Shaping a nanobody against a Hugenholtzia roseola transposase family protein

The target is a transposase family protein from Hugenholtzia roseola, possibly a single domain of it. The site is a mostly helical surface rich in aromatic and other hydrophobic side chains.

Target sequence: MDFSLFISQMQDPRRRVGQRYPFDAMMWMIFLSIACGYESSRKMASFCKAQEDLFVRHFKLKHGVPSHVTFHSLLFHLNSHLFCDAF

Starting nanobody: QVQLQESGGGLVQPGGSLRLSCAASGRTDGILIMSWFRQAPGKEREFVAVAAREPPLTFYADSVQGRFTVSRDDAKNTVYLQMNSLKPEDTAVYYCAITSIYSGLGRIGYWGQGTQVTVSS

Backbone model:
Amino acid sequence: MDFSLFISQMQDPRRRVGQRYPFDAMMWMIFLSIACGYESSRKMASFCKAQEDLFVRHFKLKHGVPSHVTFHSLLFHLNSHLFCDAF
Amino acid sequence: QVQLQESGGGLVQPGGSLRLSCAASGRTDGILIMSWFRQAPGKEREFVAVAAREPPLTFYADSVQGRFTVSRDDAKNTVYLQMNSLKPEDTAVYYCAITSIYSGLGRIGYWGQGTQVTVSS
Repeated sequence: MDFSLFISQMQDPRRRVGQRYPFDAMMWMIFLSIACGYESSRKMASFCKAQEDLFVRHFKLKHGVPSHVTFHSLLFHLNSHLFCDAF
Repeated sequence: QVQLQESGGGLVQPGGSLRLSCAASGRTDGILIMSWFRQAPGKEREFVAVAAREPPLTFYADSVQGRFTVSRDDAKNTVYLQMNSLKPEDTAVYYCAITSIYSGLGRIGYWGQGTQVTVSS
């Protein structure tokens, strides 16, 4: 199963006001950060900021890269939903 | 379960080159991202390079940018690290790692046993 198919099977847990960034882009940035050893929301934000031109261009982001608060919020919602959905 | 086997390490002079390989076996259908890390004696393990398949993105630590090249052969579930212009500070055990859909969020799912790279006169 490739990443795009995997993400398409997940429900975006964010409320409407929190969906400034596309869900697939957020998930990719999270997994890439983790794969580089950046496993906290602050480290994820720093990694994405260092690679901002790449991520903005590739994912066509209109608001730059996400802040650590944005990553933190999504990860908390995902933890709750992924636990329920994985079973 | 995924098993990772690194190979290609060794002793090389400064300015030399090595090519590391990491073959994945077992349940490989969930592999998303393949990575290289390294750990020098007395130091924390650090990121070196990462290769994603889709999209096909690569990222490197600043210390190796321009000298190392990561690539993957998805038909063989293998990731490679071409290391050029090697320096003594590249001396470390190099680990292959996999982020899989079967891993929990917030962690790398599988690690290899490591291969030693030594750069010395």

The nanobody begins with its three binding loops, CDR1 to CDR3, gathered around target Trp28, Phe31 and Ala35, and its framework against target Cys36. Numbering runs sequentially along each chain, without an antibody scheme. Every structure and every shift in binding here comes from computation, not experiment. Each candidate changes the baseline, the best binder so far.

1. Q: What does V50Y/E54I/T99M/I101M do? Binder Val50 touches target Cys36, Glu54 hydrogen-bonds to target Trp28, Thr99 meets target Phe31, and Ile101 meets target Met1 and Phe6. A: Computed binding goes down sharply. No reliable pose emerges, so contacts cannot show which change is responsible.

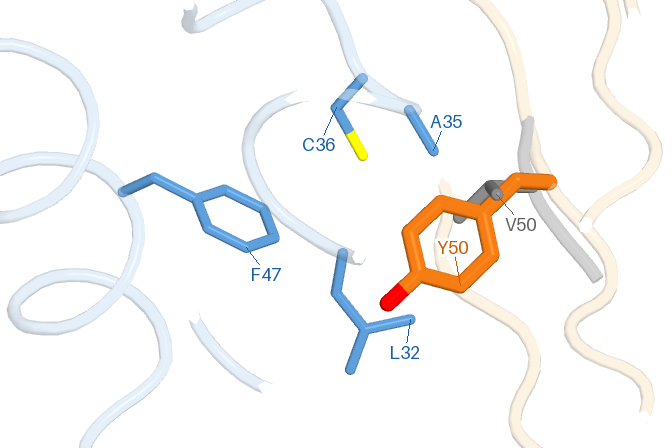
V50Y near target Leu32, Ala35, Cys36 and Phe47, with the old side chain gray, the new one orange and target residues blue. The close-ups each come from a single predicted structure, whose polar contacts are dashed; the text counts only contacts that most of the models share.

2. Q: What about D29N in CDR1, where the aspartate shares a backbone hydrogen bond with target Met1? A: Predicted binding is essentially unchanged, and the baseline stays. Asparagine keeps the bond, probably because it involves no side-chain atoms.

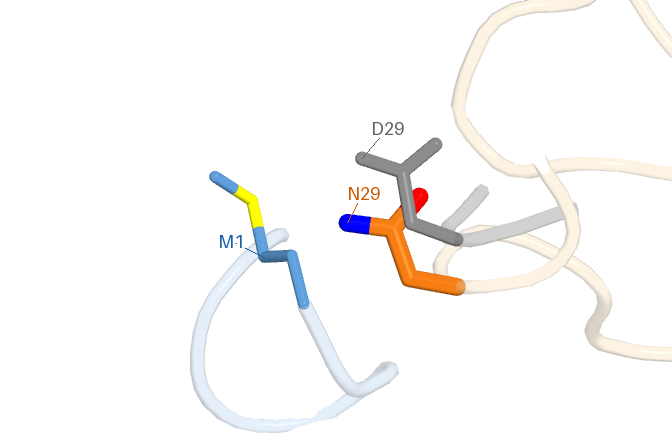
D29N beside target Met1.

3. Q: How does F59L/Y102V fare? In CDR2, Phe59 lies against target Leu32, Phe47, Gln51, Leu54 and Phe55, while CDR3's Tyr102 has no lasting contact. A: The modelled interface improves, and both changes are kept. Leu59 retains target Phe47 and Gln51, Val102 grazes target Met1, and binder Leu57 picks up target Leu32. A smaller side chain at 59 may let CDR2 settle differently, though neither change is tested alone.

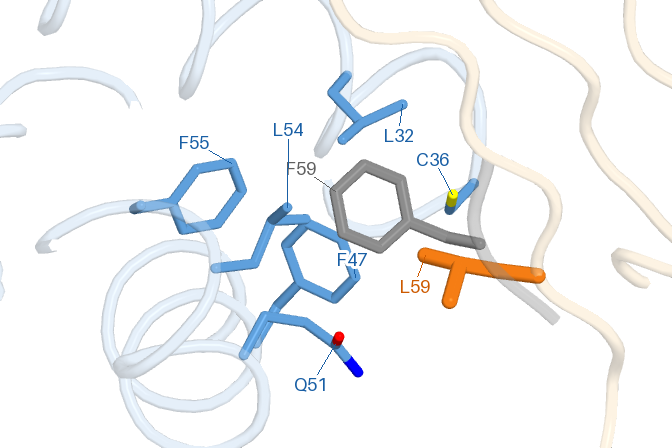
F59L among target Leu32, Phe47, Gln51, Leu54 and Phe55.

4. Q: What happens with T99N, replacing the CDR3 threonine that rests on target Phe31? A: The modelled interaction gets much weaker. Asn99 touches target Ala35 instead, the pose shifts, and hydrogen bonds to the backbone of target Met1 and Ala35 disappear. In this setting, the more polar side chain seems to disturb the surrounding fit.

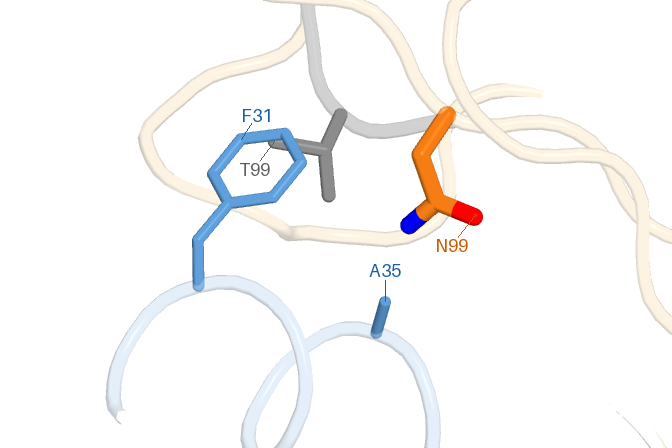
T99N with target Phe31 and Ala35.

5. Q: Where does G30N/S35K/S103F/R107K land? Binder Ser35 hydrogen-bonds to the backbone of target Ala35; the other three only brush target Met1, Gln9 or Asp85. A: It comes out behind in the prediction. Lys35 keeps the bond, but the nanobody moves and binder Leu32 and Ile33 leave target Trp28. Uncovering that ring may be part of the cost.

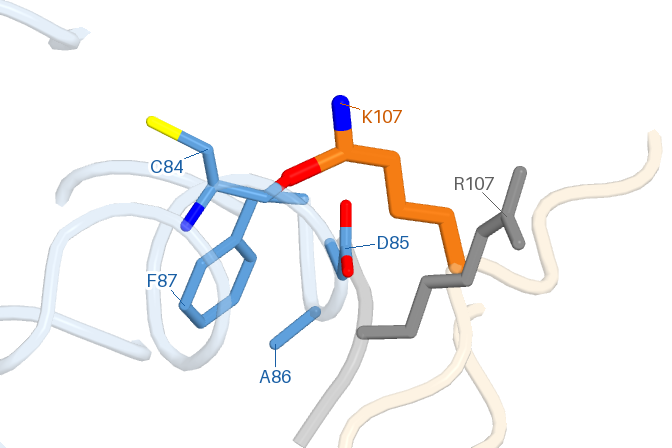
R107K near target Cys84, Asp85, Ala86 and Phe87.

6. Q: What comes of I33A/P55I/T99N/S100K? Binder Ile33 covers target Trp28, Phe31, Leu32 and Ala35, Pro55 meets target Trp28 and His58, Thr99 meets target Phe31, and Ser100 has no stable partner. A: Computed binding goes up, making this the baseline. In a shifted pose, Ala33 makes only light contact, Ile55 adds target Phe59, Asn99 sits on target Ala35, and Lys100 stays free. The change that hurt alone, T99N, is accommodated here, perhaps because a smaller residue 33 makes room for a different seating.

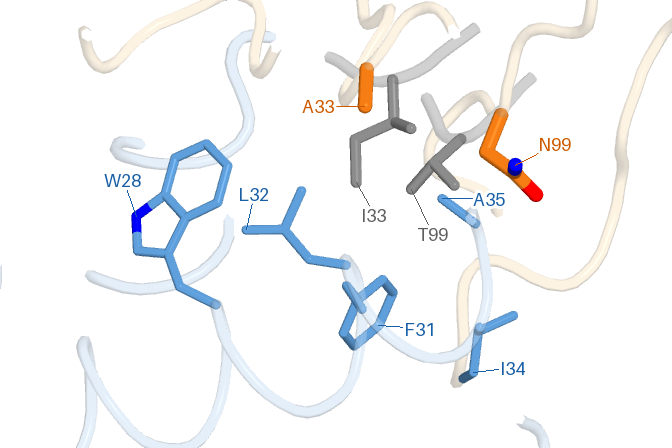
I33A and T99N by target Trp28, Phe31, Leu32 and Ala35.

7. Q: What is the effect of I55A/G104L? Binder Ile55 spans target Trp28, His58 and Phe59, and Gly104 skims target Phe6 and Leu82. A: The pair is predicted to diminish binding. Leu104 reaches target Phe87, but Ala55 holds only target His58, suggesting that a methyl group is too small for this aromatic patch.

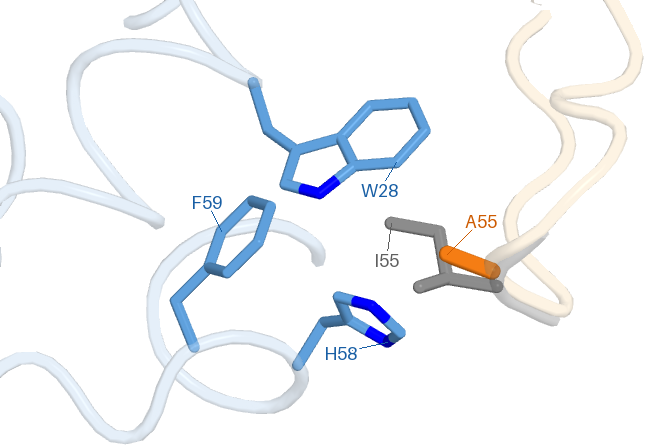
I55A facing target Trp28, His58 and Phe59.

8. Q: How about L32I/A52F/I101L/G104Q? Binder Leu32 touches target Phe3, Trp28 and Phe31, Ala52 meets target Trp28, Ile101 meets target Phe3 and Phe6, and Gly104 is marginal. A: The modelled interface deteriorates badly. Phe52 presses on target Phe31, Leu32 and Ala35, while binder Phe47 loses target Tyr38 and Phe47. The new ring may wedge the surfaces apart, though the other changes could contribute.

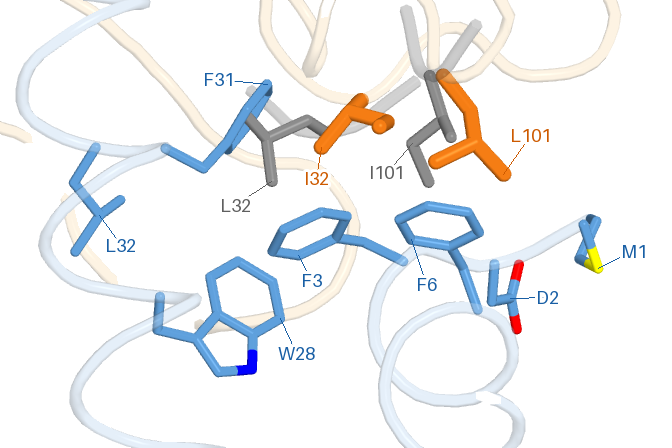
I101L and L32I near target Met1, Phe3, Phe6, Trp28 and Phe31.

9. Q: What does L32M/A33M/A52F/E54S bring? Binder Leu32, Ala33 and Ala52 face the target helix from Trp28 to Ala35, and Glu54 hydrogen-bonds to target Phe3 and Ser4. A: This candidate falls far behind in the prediction. Its placement is uncertain, so crowding and lost hydrogen bonds are only guesses at the cause.

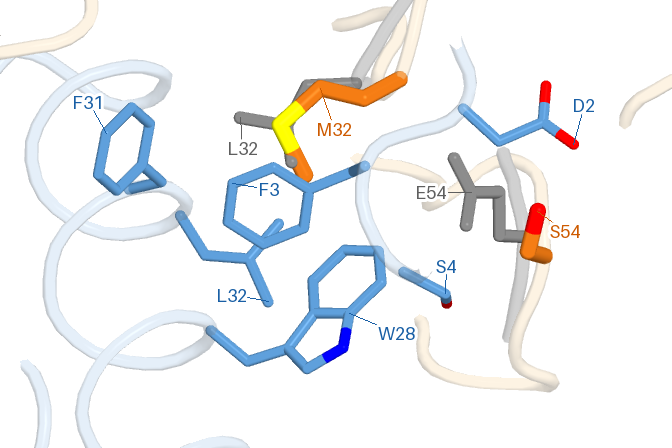
E54S and L32M laid onto the baseline's pose, near target Asp2, Phe3, Ser4, Trp28 and Phe31.

10. Q: What follows from G106I, at a CDR3 glycine with no regular target contact? A: The modelled interaction gets stronger, and the change is carried forward. The pose adjusts, with Ile106 nestled among target Phe3, Phe6, Phe31 and Phe83 and making backbone hydrogen bonds to target Leu82 and Cys84. Binder Arg53 also gains a salt bridge to target Asp2. Filling the aromatic pocket probably anchors CDR3 alongside the target's short strand.

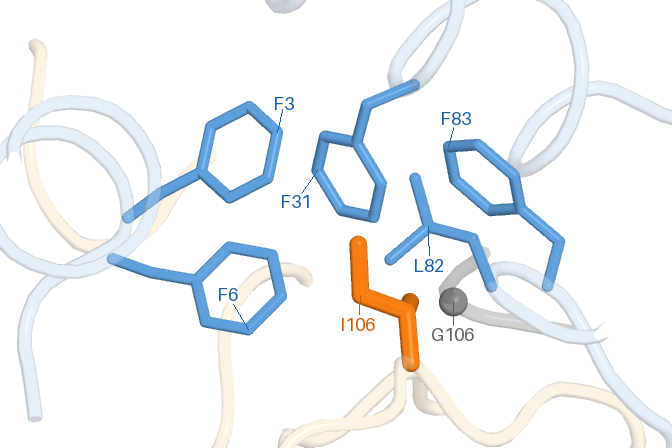
G106I amid target Phe3, Phe6, Phe31, Leu82 and Phe83.

11. Q: How does R107H/I108K compare? Binder Arg107 rests on target Cys84 and Ala86; Ile108 makes backbone hydrogen bonds with both and touches target Ile34. A: The pair is predicted to boost binding and joins the baseline. His107 stays on target Cys84, while Lys108 preserves the isoleucine's contacts and adds salt bridges to target Glu39 and Asp85. Lysine plausibly suits this spot because its carbon chain can pack while its charged tip reaches the acids.

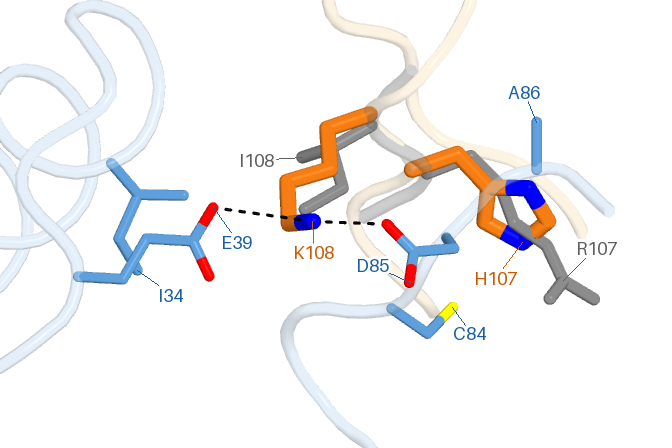
I108K and R107H with target Ile34, Glu39, Cys84, Asp85 and Ala86.

12. Q: And L32I/R53L/L105D/Y110W? Binder Leu32 meets target Phe3 and Phe31, Arg53 pairs with target Asp2, Leu105 lies on target Leu82 and Cys84, and Tyr110 touches target Ala86. A: Computed binding goes down steeply. Ile32 adds target Trp28, but the other three largely disengage, and binder Ile106 loses its bond to target Leu82. Removing a salt bridge and putting charge on a hydrophobic patch are both likely costs.

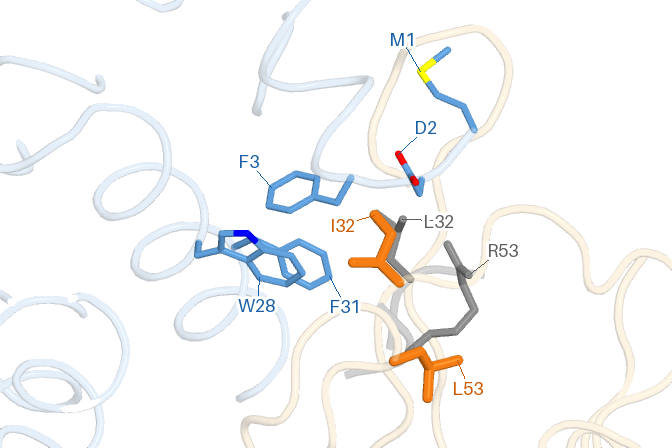
L32I and R53L near target Asp2, Phe3, Trp28 and Phe31.

13. Q: What results from S35R/V50I? Binder Ser35 now just grazes target Ala35, and Val50 sits on target Cys36. A: The modelled interface deteriorates. Arg35 hydrogen-bonds to target Ala35 and Ile50 keeps its partner, yet binder Lys108 loses packing with target Glu39 and its bond to target Ala86. Extra bulk here may loosen contacts nearby.

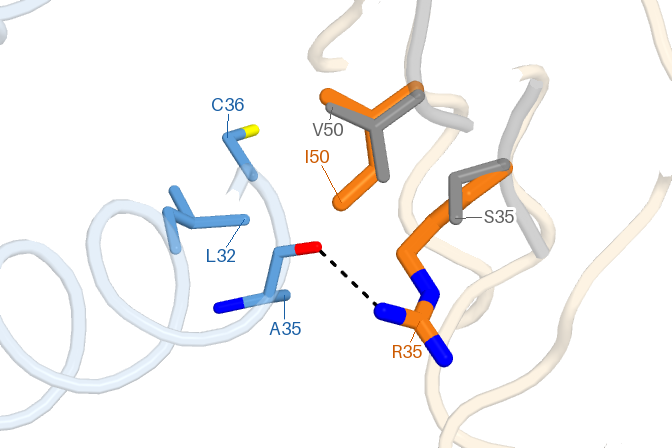
V50I and S35R beside target Leu32, Ala35 and Cys36.

14. Q: How does I55L/I101D turn out? Binder Ile55 contacts target Trp28 and His58, and Ile101 contacts target Met1 and Phe6. A: The modelled interaction gets far weaker. Leu55 keeps only target Trp28, and Asp101 finds no lasting partner. A carboxylate is probably a poor match for that oily surface, although the altered shape at 55 may matter too.

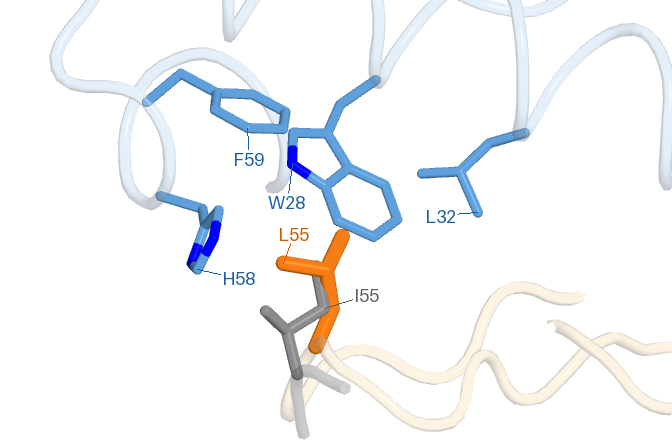
I55L by target Trp28, Leu32, His58 and Phe59.

15. Q: What if I106G/K108I restores two starting residues? Binder Ile106 occupies the phenylalanine pocket, and Lys108 bridges target Glu39 and Asp85. A: The reversal is predicted to diminish binding. The pose moves and neither position holds the target, which supports reading this stretch as an anchor.

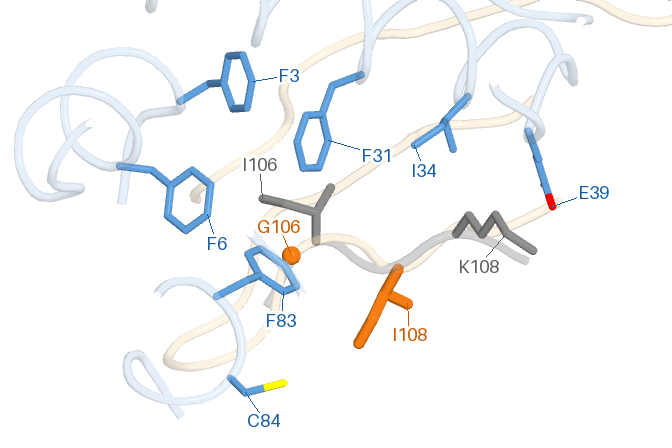
I106G and K108I with target Phe3, Phe6, Phe31, Ile34, Glu39 and Phe83.

16. Q: Where does L32I/S35R/V50S/G104A end up? Binder Leu32 lies on target Phe3 and Phe31, and Val50 on target Cys36, while Ser35 and Gly104 make glancing contacts. A: It comes out far behind in the prediction. Ile32 adds target Trp28 and Arg35 bonds to target Ala35, but Ser50 scarcely reaches target Cys36. The salt bridge to target Asp2 and the backbone bond to target Leu82 also vanish, losses that seem to outweigh the gains.

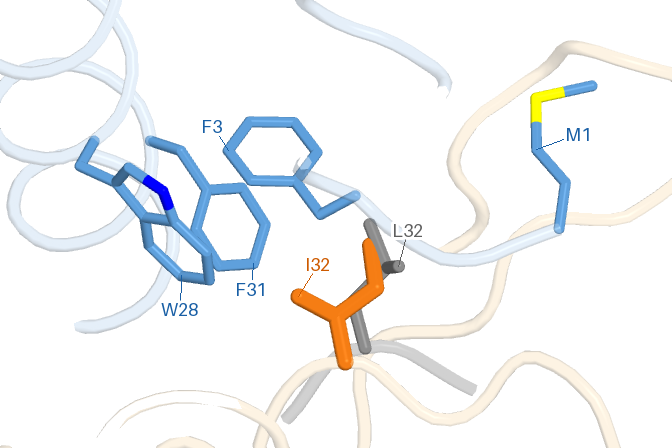
L32I near target Met1, Phe3, Trp28 and Phe31.

17. Q: What does the double reversion N99T/H107R do? Binder Asn99 touches target Phe31 and Ala35, and His107 touches target Cys84. A: Computed binding goes down a long way. Thr99 keeps only target Phe31, Arg107 has no stable contact, and binder Leu105 leaves target Leu82. The remodelled interface may now prefer asparagine at 99, but that cannot be separated from the effect at 107.

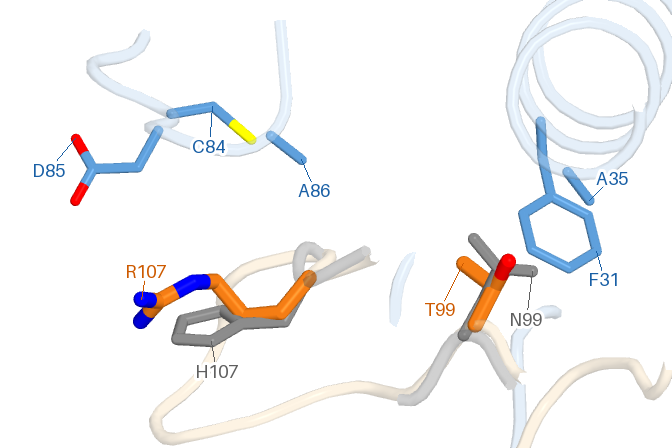
N99T and H107R with target Phe31, Ala35, Cys84, Asp85 and Ala86.

The best design overall is candidate 11, carrying I33A/P55I/F59L/T99N/S100K/Y102V/G106I/R107H/I108K. It comes out far ahead of the start in the prediction, with a confidently modelled interface.

Final nanobody: QVQLQESGGGLVQPGGSLRLSCAASGRTDGILAMSWFRQAPGKEREFVAVAAREIPLTLYADSVQGRFTVSRDDAKNTVYLQMNSLKPEDTAVYYCAINKIVSGLIHKGYWGQGTQVTVSS

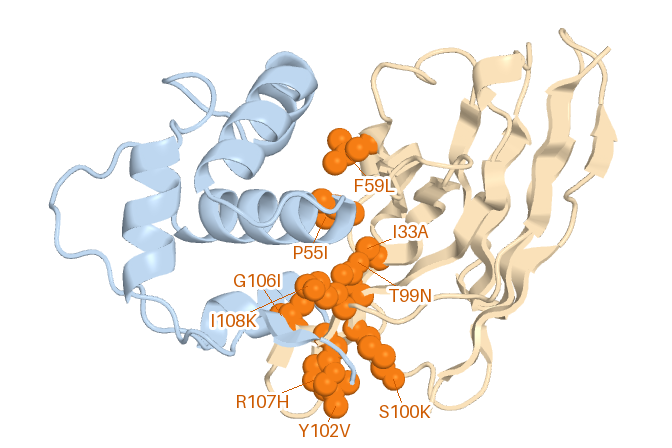
The final complex, with the target pale blue, the binder pale orange and side chains that differ from the start as orange spheres.

What does this target want? The predictions favor a CDR3 that hydrogen-bonds along the backbone of target Leu82 to Ala86. Its clearest asset is hydrophobic Ile106 in the phenylalanine pocket, the only gain traced to a single change. Beside it, the favored binder has Lys108 reaching target Glu39 and Asp85, His107 on target Cys84, and nonpolar side chains at 101 and 105.

In CDR2, the predictions favor Ile55 over target Trp28 and His58, leucines at 57 and 59 against target Leu54 and Phe55, and polar contacts from Arg53 and Glu54 to target Asp2 through Ser4. Facing target Phe31 to Cys36, they favor compact binder residues: Ala33 together with Asn99, plus Ser35 and Val50.

Candidates with larger residues at binder 35, 50 or 52, or aspartate at 101 or 105, all fall behind in the prediction. Those choices look best avoided, although each appears only alongside other changes.